# Fitting a minibinder to MsrA, side chain by side chain

The starting design is a helical, 67-residue minibinder with no reliable placement on its target, the peptide methionine sulfoxide reductase MsrA of Corynebacterium diphtheriae. Every structure and binding effect here is a computed estimate, plausible perhaps, but never measured.

Target sequence: MGWLFGAPRLVEEKDALKGGPHPVLPNPQPHAVLGTLRGQPGTETIYIGIGCYWGAEKLFWETPGVVYTSVGFAGGITPNPTYRETCTGRTNHTEIVEVVYDPTQVTFDELVVKAMEAHDPTQGYRQGNDTGTQYRSAIYTAGPNAEQQAQRAREIVEHYAPKLAAAGLGRITTEILPLASTPAGEYYMAEDEHQQYLHKNPLGYCPHHSTGVACGIPEA

Starting binder: QSEEERELQEIKNIVGEEYGSSAYFEAREIAKENPKEGREEIFRILREDYGPEFRERIEARMRERRQ

Backbone model:
């Protein structure tokens, strides 16, 4: 591996793209695989960034207990960004899967562990060949327990860190905080063509970046 | 479903594997805008972004996959 010149950086607010006043996808269609919409009663939501969101979304919609997913952007400054704007590195957003789940079927802890095991969380502003701040590892929490869940995710990550170090990997760089505490405080859905991308394009590109190191779930 | 369609999808996938998801998306958009000349337009346009080795690197990977 060679060093990249001009390493990716978060931009200052004054240099960030302005974005737009309206959602790029204001009226999402029902989930192409699950047939559902957002906001199902009795569900919880976690926002997960593990690199390119096309494969990440599939990982989660195939997980029993997940009832809806979407792909989009969070963690940055620019409101209502397009995919192309995010790819400039001037929005500070990362690519995110919105994961809506039934907590009686799958737990928050299990989803965090699945996320950590599905990528290399030690790569900073990169995931594999995807270089840029938009590919950074992130967990953003939501709802009335968002702060408590963010702390739990940090505990899981701290439990995982020595296992990655033992495998010769670096420090975990995953950004963990409540969504509402991020600069824009919101998740922005991407364009419709990105939703359930690998269902709509089954022979399409699907990067896999797992380290092969098991995380496990530490006791609460 | 045609052999041409499958080869074009293979090119796009290899572009993603070699140059990342943003390059994959660019290749896909080029192919949509150029339905009859997608292969050549991908190589022509993305050479400007990814350098003079772009085509040979992709074609070498295609040859490897066919062995």
């Amino acid at each position: 591996m060679g060093w990249l010149f001009g390493a990716p950086r978060l931009v200052e607010e004054k240099d960030a793209l302005k974005g737009g006043p309206h959602p790029v996808l204001p009226n999402p269609q029902p989930h192409a695989v699950l047939g559902t919409l957002r906001g199902q009663p009795g569900t919880e939501t976690i926002y997960i960034g593990i690199g390119c969101y096309w494969g990440a979304e599939k990982l989660f919609w195939e997980t029993p207990g997940v009832v809806y997913t979407s792909v989009g952007f969070a963690g940055g400054i620019t409101p209502n960004p397009t995919y192309r704007e995010t790819c400039t590195g001037r929005t500070n957003h990362t690519e995110i899967v919105e994961v809506v789940y039934d907590p009686t079927q799958v737990t928050f802890d299990e989803l965090v562990v699945k996320a950590m095991e599905a990528h290399d969380p030690t790569q900073g502003y990169r995931q594999g060949n995807d270089t840029g701040t938009q590919y950074r590892s992130a967990i953003y929490t939501a709802g009335p327990n968002a702060e408590q869940q963010a702390q739990r995710a940090r505990e899981i990550v701290e439990h995982y860190a020595p296992k990655l170090a033992a495998a010769g990997l670096g420090r975990i760089t995953t950004e963990i905080l409540p969504l509402a505490s991020t600069p824009a405080g919101e998740y922005y859905m991407a364009e419709d063509e990105h939703q359930q991308y690998l269902h709509k394009n089954p022979l399409g590109y699907c990067p896999h970046h797992s380290t092969g190191v098991a995380c496990g779930i530490p006791e609460a | 479903q045609s052999e041409e369609e499958r080869e074009l999808q293979e090119i796009k996938n290899i572009v993603g594997e070699e140059y990342g998801s943003s390059a994959y998306f660019e290749a896909r958009e080029i192919a949509k805008e150029n339905p009859k000349e997608g292969r050549e337009e991908i190589f022509r346009i993305l050479r400007e972004d990814y350098g003079p080795e772009f085509r040979e690197r992709i074609e070498a990977r295609m040859r490897e996959r066919r062995q």

Each mutant is made from, and compared with, the best binder so far, called the working design. Mutations are always in the binder.

## The binder's second helix

What happens to affinity when R6I and Y24K are introduced?

Prediction: It stays equally poor. Removing a positive charge from helix 1 and adding one to helix 2 leaves the binder without a dependable pose.

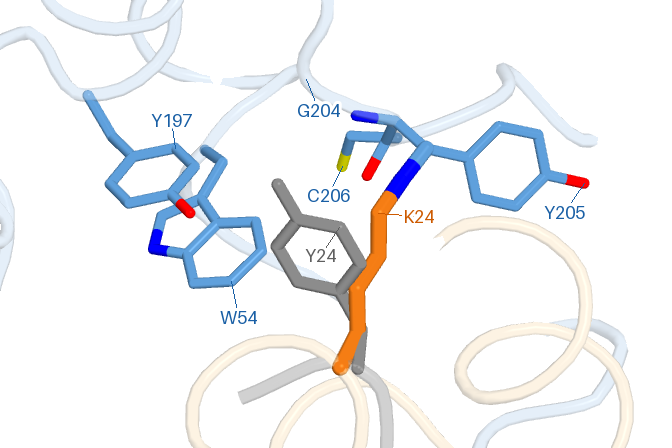
Y24K near target Trp54, Tyr197 and Tyr205, with the old side chain gray, the new one orange and target residues blue. Each close-up shows one of several predicted models, with close polar atoms joined by dashes; the text follows the consensus of the predictions, so the two can differ.

Does the F25M mutant have less affinity than the working design?

Prediction: No, it is just as poor. A flexible methionine replaces an aromatic ring in helix 2, but neither version docks convincingly.

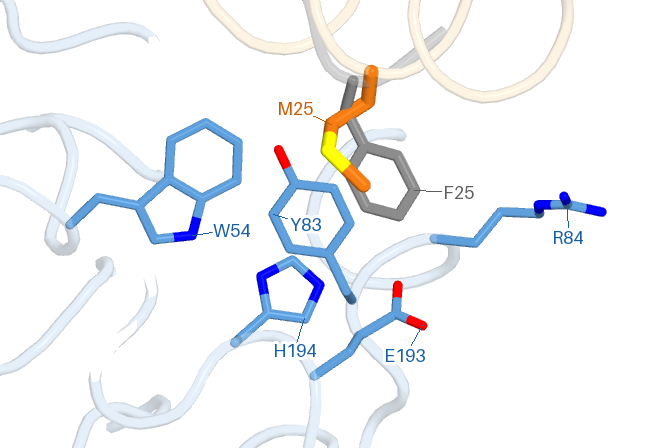
F25M near target Trp54, Tyr83 and His194.

What verdict would you give F25K?

Prediction: Neutral; binding remains poor. A charged side chain here also leaves the pose uncertain, so the starting sequence remains the working design.

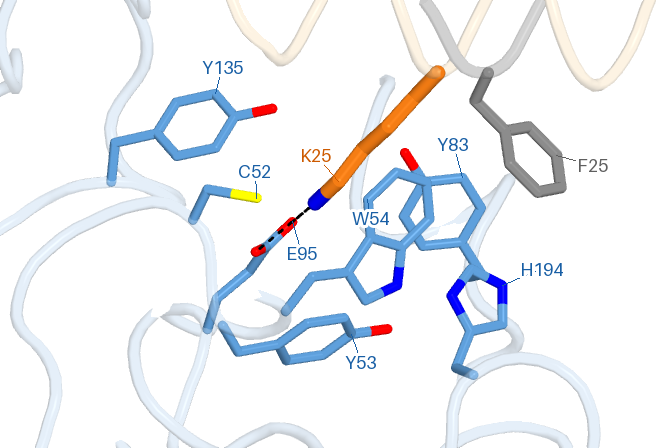
F25K near target Trp54, Tyr83 and Glu95.

What does S22A do to affinity?

Prediction: Affinity rises. The binder now takes a credible pose, with its Ala22 against target Cys87. Losing the hydroxyl probably suits this small, fairly nonpolar contact. S22A is kept.

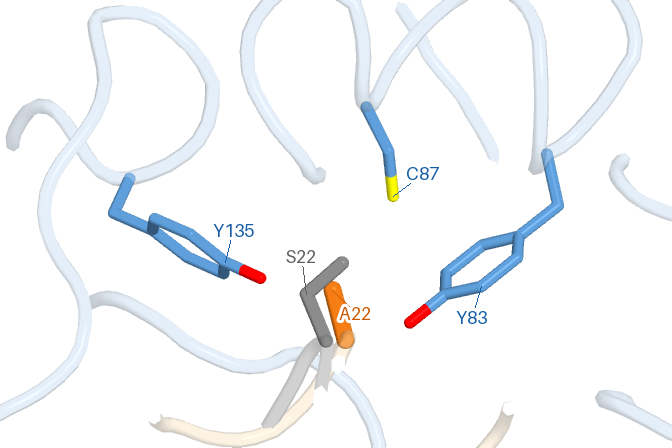
S22A near target Tyr83, Cys87 and Tyr135.

## Around target Asp130 and Trp54

Does S21L leave the binder with less affinity?

Prediction: Yes, it retains less. Binder Ser21, in helix 2, rests against target Cys52 and Tyr205 and hydrogen-bonds to Asp130 through both backbone and side chain. With leucine, the pose becomes unreliable, perhaps because it adds bulk and has no hydroxyl.

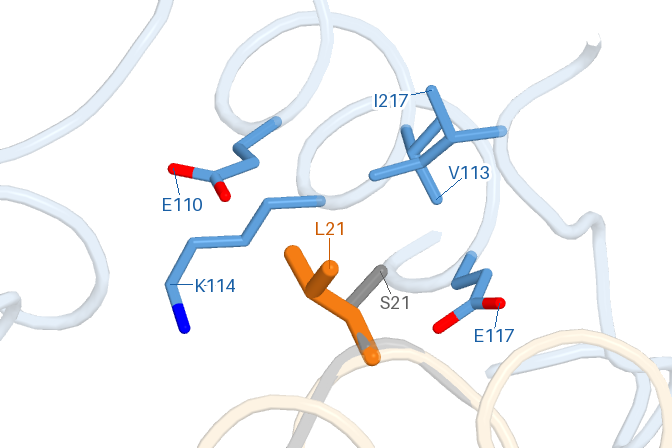
S21L with target Glu110, Val113 and Lys114, the old binder laid onto the new pose.

How would you judge S21T?

Prediction: Favourable; binding goes up. Threonine preserves both hydrogen bonds to target Asp130 and lies against Cys52 and Trp54. Its extra methyl group seems to add packing without sacrificing the hydroxyl. S21T joins the working design.

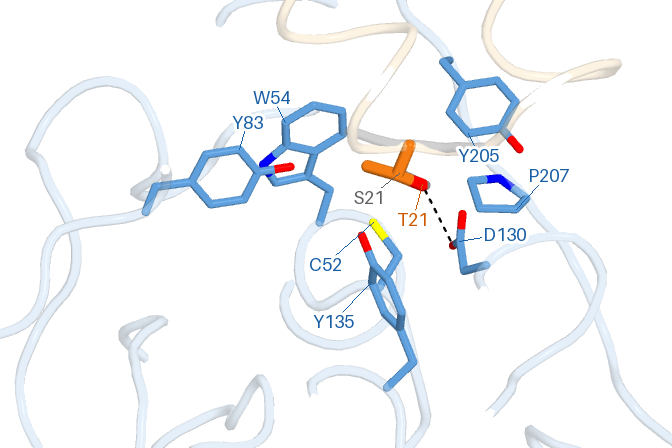
S21T near target Cys52, Trp54 and Asp130.

What happens to affinity with T21S and F25M together?

Prediction: Affinity falls. Binder Ser21 still bonds to target Asp130 but gives up Cys52 and Trp54. Binder Met25 keeps the ring's contacts with target Trp54 and Tyr83 but misses His194, and binder Tyr24 and Arg28 lose target Tyr197. Thinner packing is the likely cause, though the two mutations' shares cannot be separated.

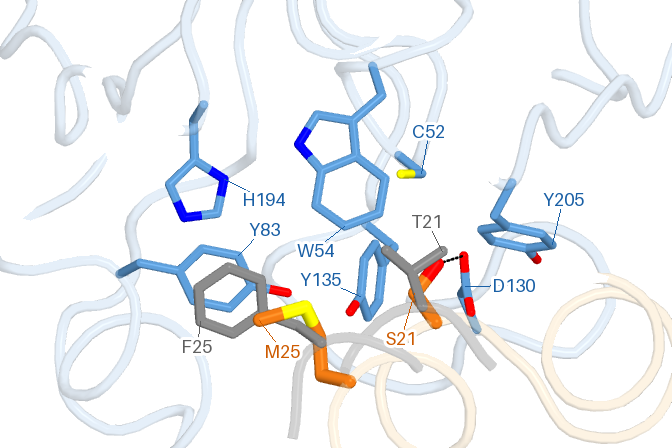
T21S and F25M near target Trp54, Tyr83, Asp130 and His194.

## The target face from Asp130 to Tyr205

Does the mutant carrying Y24N and E29Q retain less affinity?

Prediction: No, it holds more. Binder Tyr24 touches target Trp54, Tyr197 and Tyr205 and hydrogen-bonds to Tyr197; the smaller Asn24 keeps only Tyr205, while binder Phe25 now reaches Tyr197. Along helix 2, Gln29 removes a negative charge near target Glu193, plausibly easing repulsion.

In helix 1, binder Gln9 replaces Asn13 in bonding to the backbone of target Leu203, and binder Glu17 leaves target Tyr205. Either mutation could supply the gain, and both are kept.

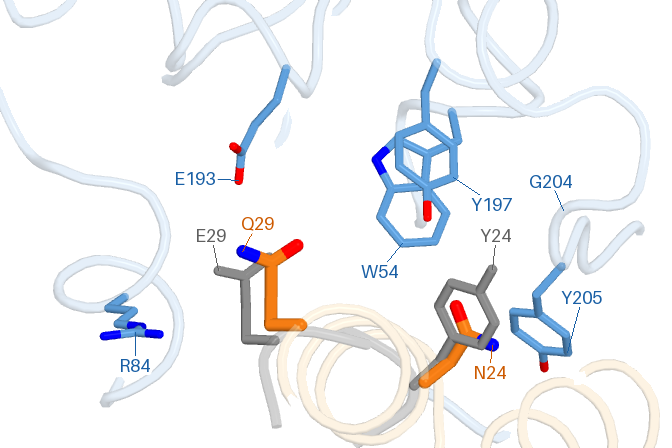
Y24N and E29Q near target Glu193, Tyr197 and Tyr205.

What is your verdict on G20R with T21S?

Prediction: Unfavourable; binding drops sharply. Binder Gly20 sits in a loop, just grazing target Asn129 and Asp130, and the mutant has no trustworthy pose. Arginine may crowd this spot or restrict the turn, but its effect is entangled with the loss of threonine's methyl next door.

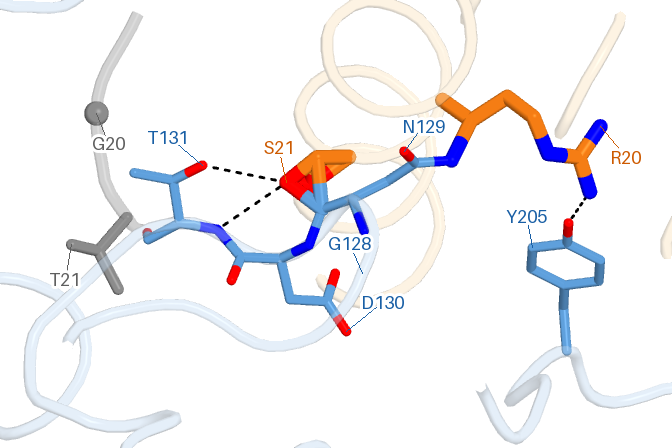
G20R and T21S with target Asn129, Asp130 and Tyr205, the old binder laid onto the new pose.

How does affinity respond to T21I?

Prediction: It falls steeply. The binder no longer docks reliably. Isoleucine branches like threonine but has an ethyl group in place of the hydroxyl. Together with the leucine result, this suggests that target Asp130 needs a small hydrogen-bonding partner.

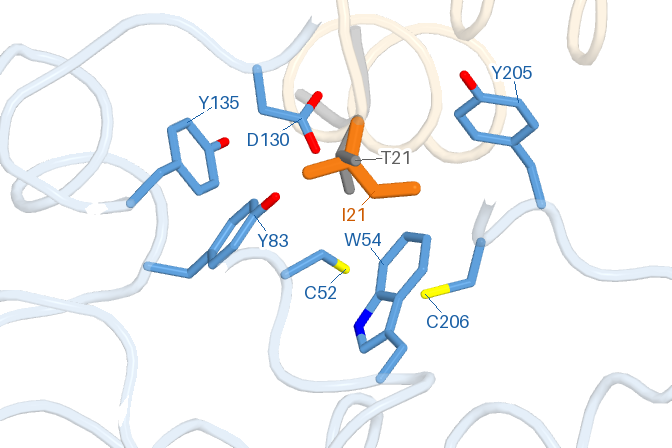
T21I near target Cys52, Trp54 and Asp130.

Does R28M cost the binder affinity?

Prediction: No, it gains some. Binder Arg28, in helix 2, lies against target Tyr197 and Asn201 and hydrogen-bonds to both, whereas methionine only brushes them. The contacts do not explain the gain, although exposed hydrogen bonds are often worth little because water competes for them. R28M is carried forward.

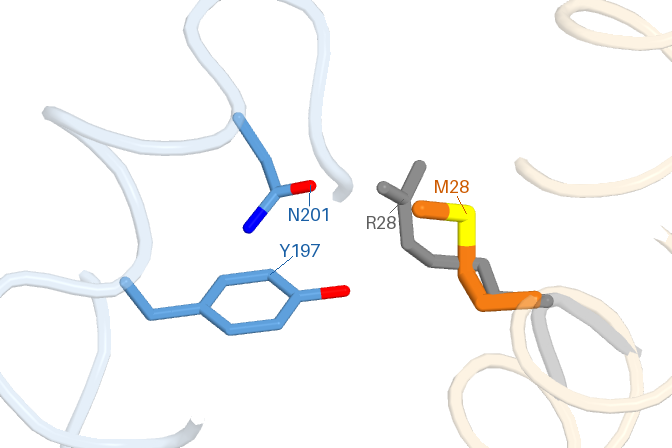
R28M near target Tyr197 and Asn201.

## The target's Leu203 loop and the binder's other helices

How would you rate Q9M with Y19L?

Prediction: Unfavourable; binding goes down. Both are in helix 1. Binder Gln9 touches target Leu203 and hydrogen-bonds to its backbone, while Met9 does neither. Position 19 has no lasting target contact either way. Binder Asn13 gains packing against target Tyr205, but the lost bond, or a change within the binder from Y19L, may outweigh it.

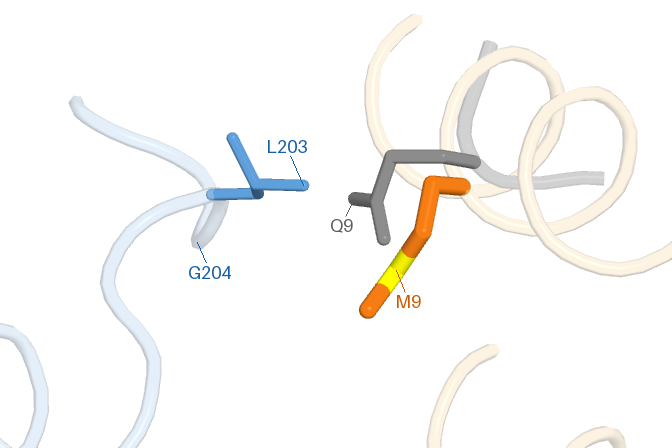
Q9M near target Leu203 and Gly204.

What happens to affinity with M62L?

Prediction: It holds about steady. Neither side chain keeps in touch with the target from helix 4. Elsewhere, binder Asn13 gains bonds to the target backbone at Leu203 and Tyr205, and binder Glu26 forms a salt bridge with target Arg84, while binder Ala22 loses target Cys87. These shifts bring no clear benefit, and Met62 stays.

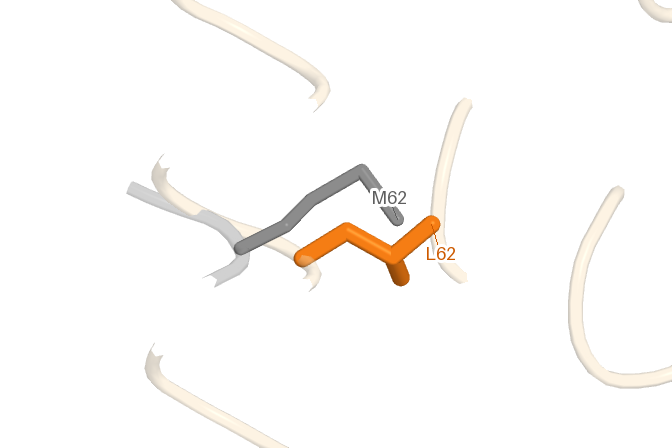
M62L, with no target residue close enough to draw.

Does the mutant with K12A and E41A retain less affinity?

Prediction: No, it holds more. These positions, in helices 1 and 3, make no consistent target contact before or after. However, binder Asn13 now hydrogen-bonds to the backbone of target Leu203 and Tyr205 and rests against Tyr205. Alanine favours helices and may steady the fold. The bonds alone are a doubtful explanation, since M62L also produces them. Both mutations are kept.

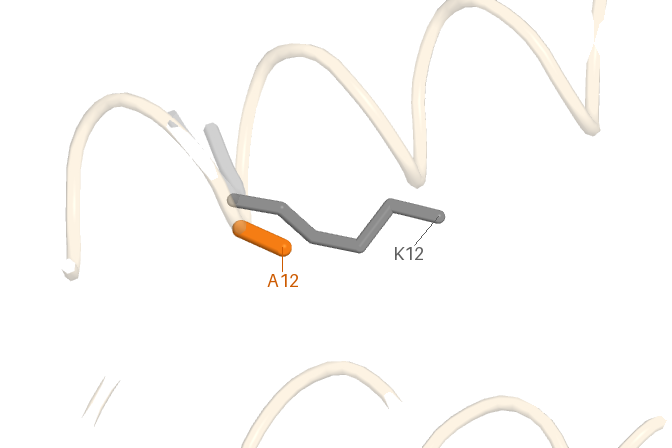
K12A, with no target residue close enough to draw.

## Helix 2 beside target Glu193 and Asp130

What verdict would you give Q29Y?

Prediction: Neutral; binding is roughly flat. Binder Gln29 skims target Glu193, while tyrosine skims Arg84, and binder Phe25 loses target Tyr197. The ring apparently finds little to grip at this edge, so Gln29 stays.

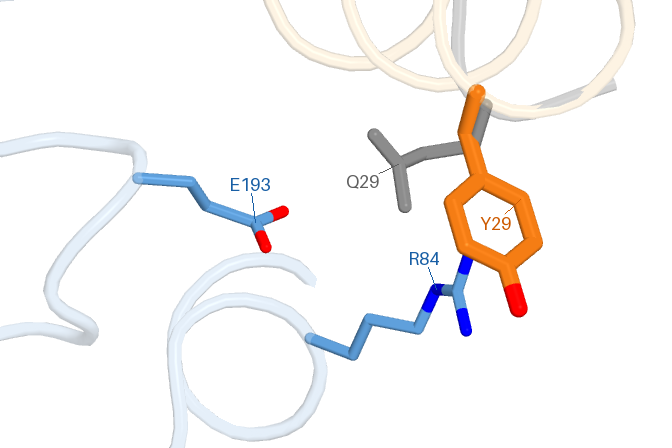
Q29Y near target Arg84 and Glu193.

What happens to affinity when T21S is introduced alone?

Prediction: It stays about level. Serine keeps both bonds to target Asp130 and the contacts with Cys52 and Tyr205. It loses target Trp54, but binder Asn24 picks up that contact, which may explain why threonine's earlier advantage fades here. The working design keeps Thr21.

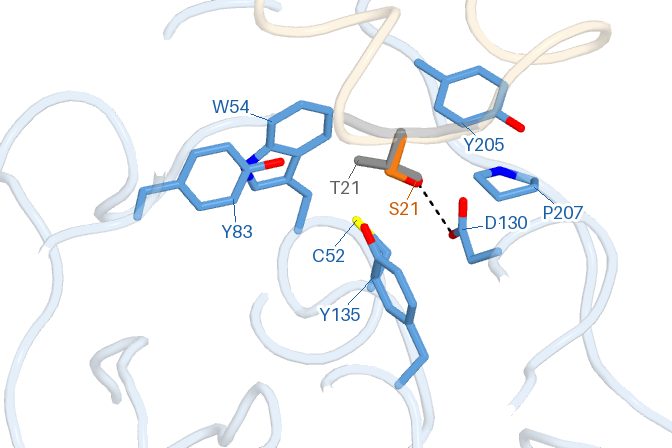
T21S near target Cys52, Trp54, Asp130 and Tyr205.

## The whole interface

The best design carries K12A, S21T, S22A, Y24N, R28M, E29Q and E41A. It is predicted to bind far better than the start, with moderate confidence in its interface.

Final binder: QSEEERELQEIANIVGEEYGTAANFEAMQIAKENPKEGREAIFRILREDYGPEFRERIEARMRERRQ

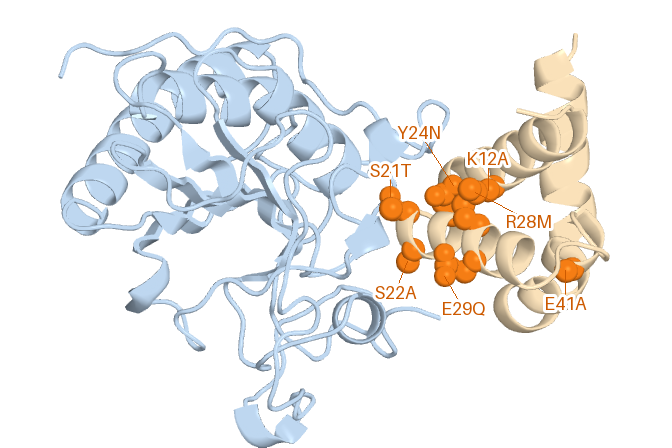
The final complex, with the target pale blue, the binder pale orange and side chains that differ from the start as orange spheres.

The predictions favour a binder anchored by helix 2. Position 21 needs a small hydroxyl-bearing residue for target Asp130: threonine or, in the final setting, serine. Alanine suits position 22, against target Cys87. Binder Phe25 spreads its ring across target Trp54, Tyr83, Glu193, His194 and Tyr197, while binder Asn24 meets target Tyr205.

Helix 1 adds mostly polar support. Binder Asn13 bonds to the target backbone at Leu203 and Tyr205, the backbones of binder Gly16 and Glu17 bond to target Tyr205 and Asn129 respectively, and binder Gln9 leans on target Leu203. At the rim, the predictions prefer methionine to arginine at binder position 28 and, more tentatively, an uncharged residue at 29.

They argue most clearly against leucine or isoleucine at binder position 21. Arginine at 20, leucine at 19 and methionine at 9 or 25 also deserve caution, although each lowers predicted binding only as part of a pair.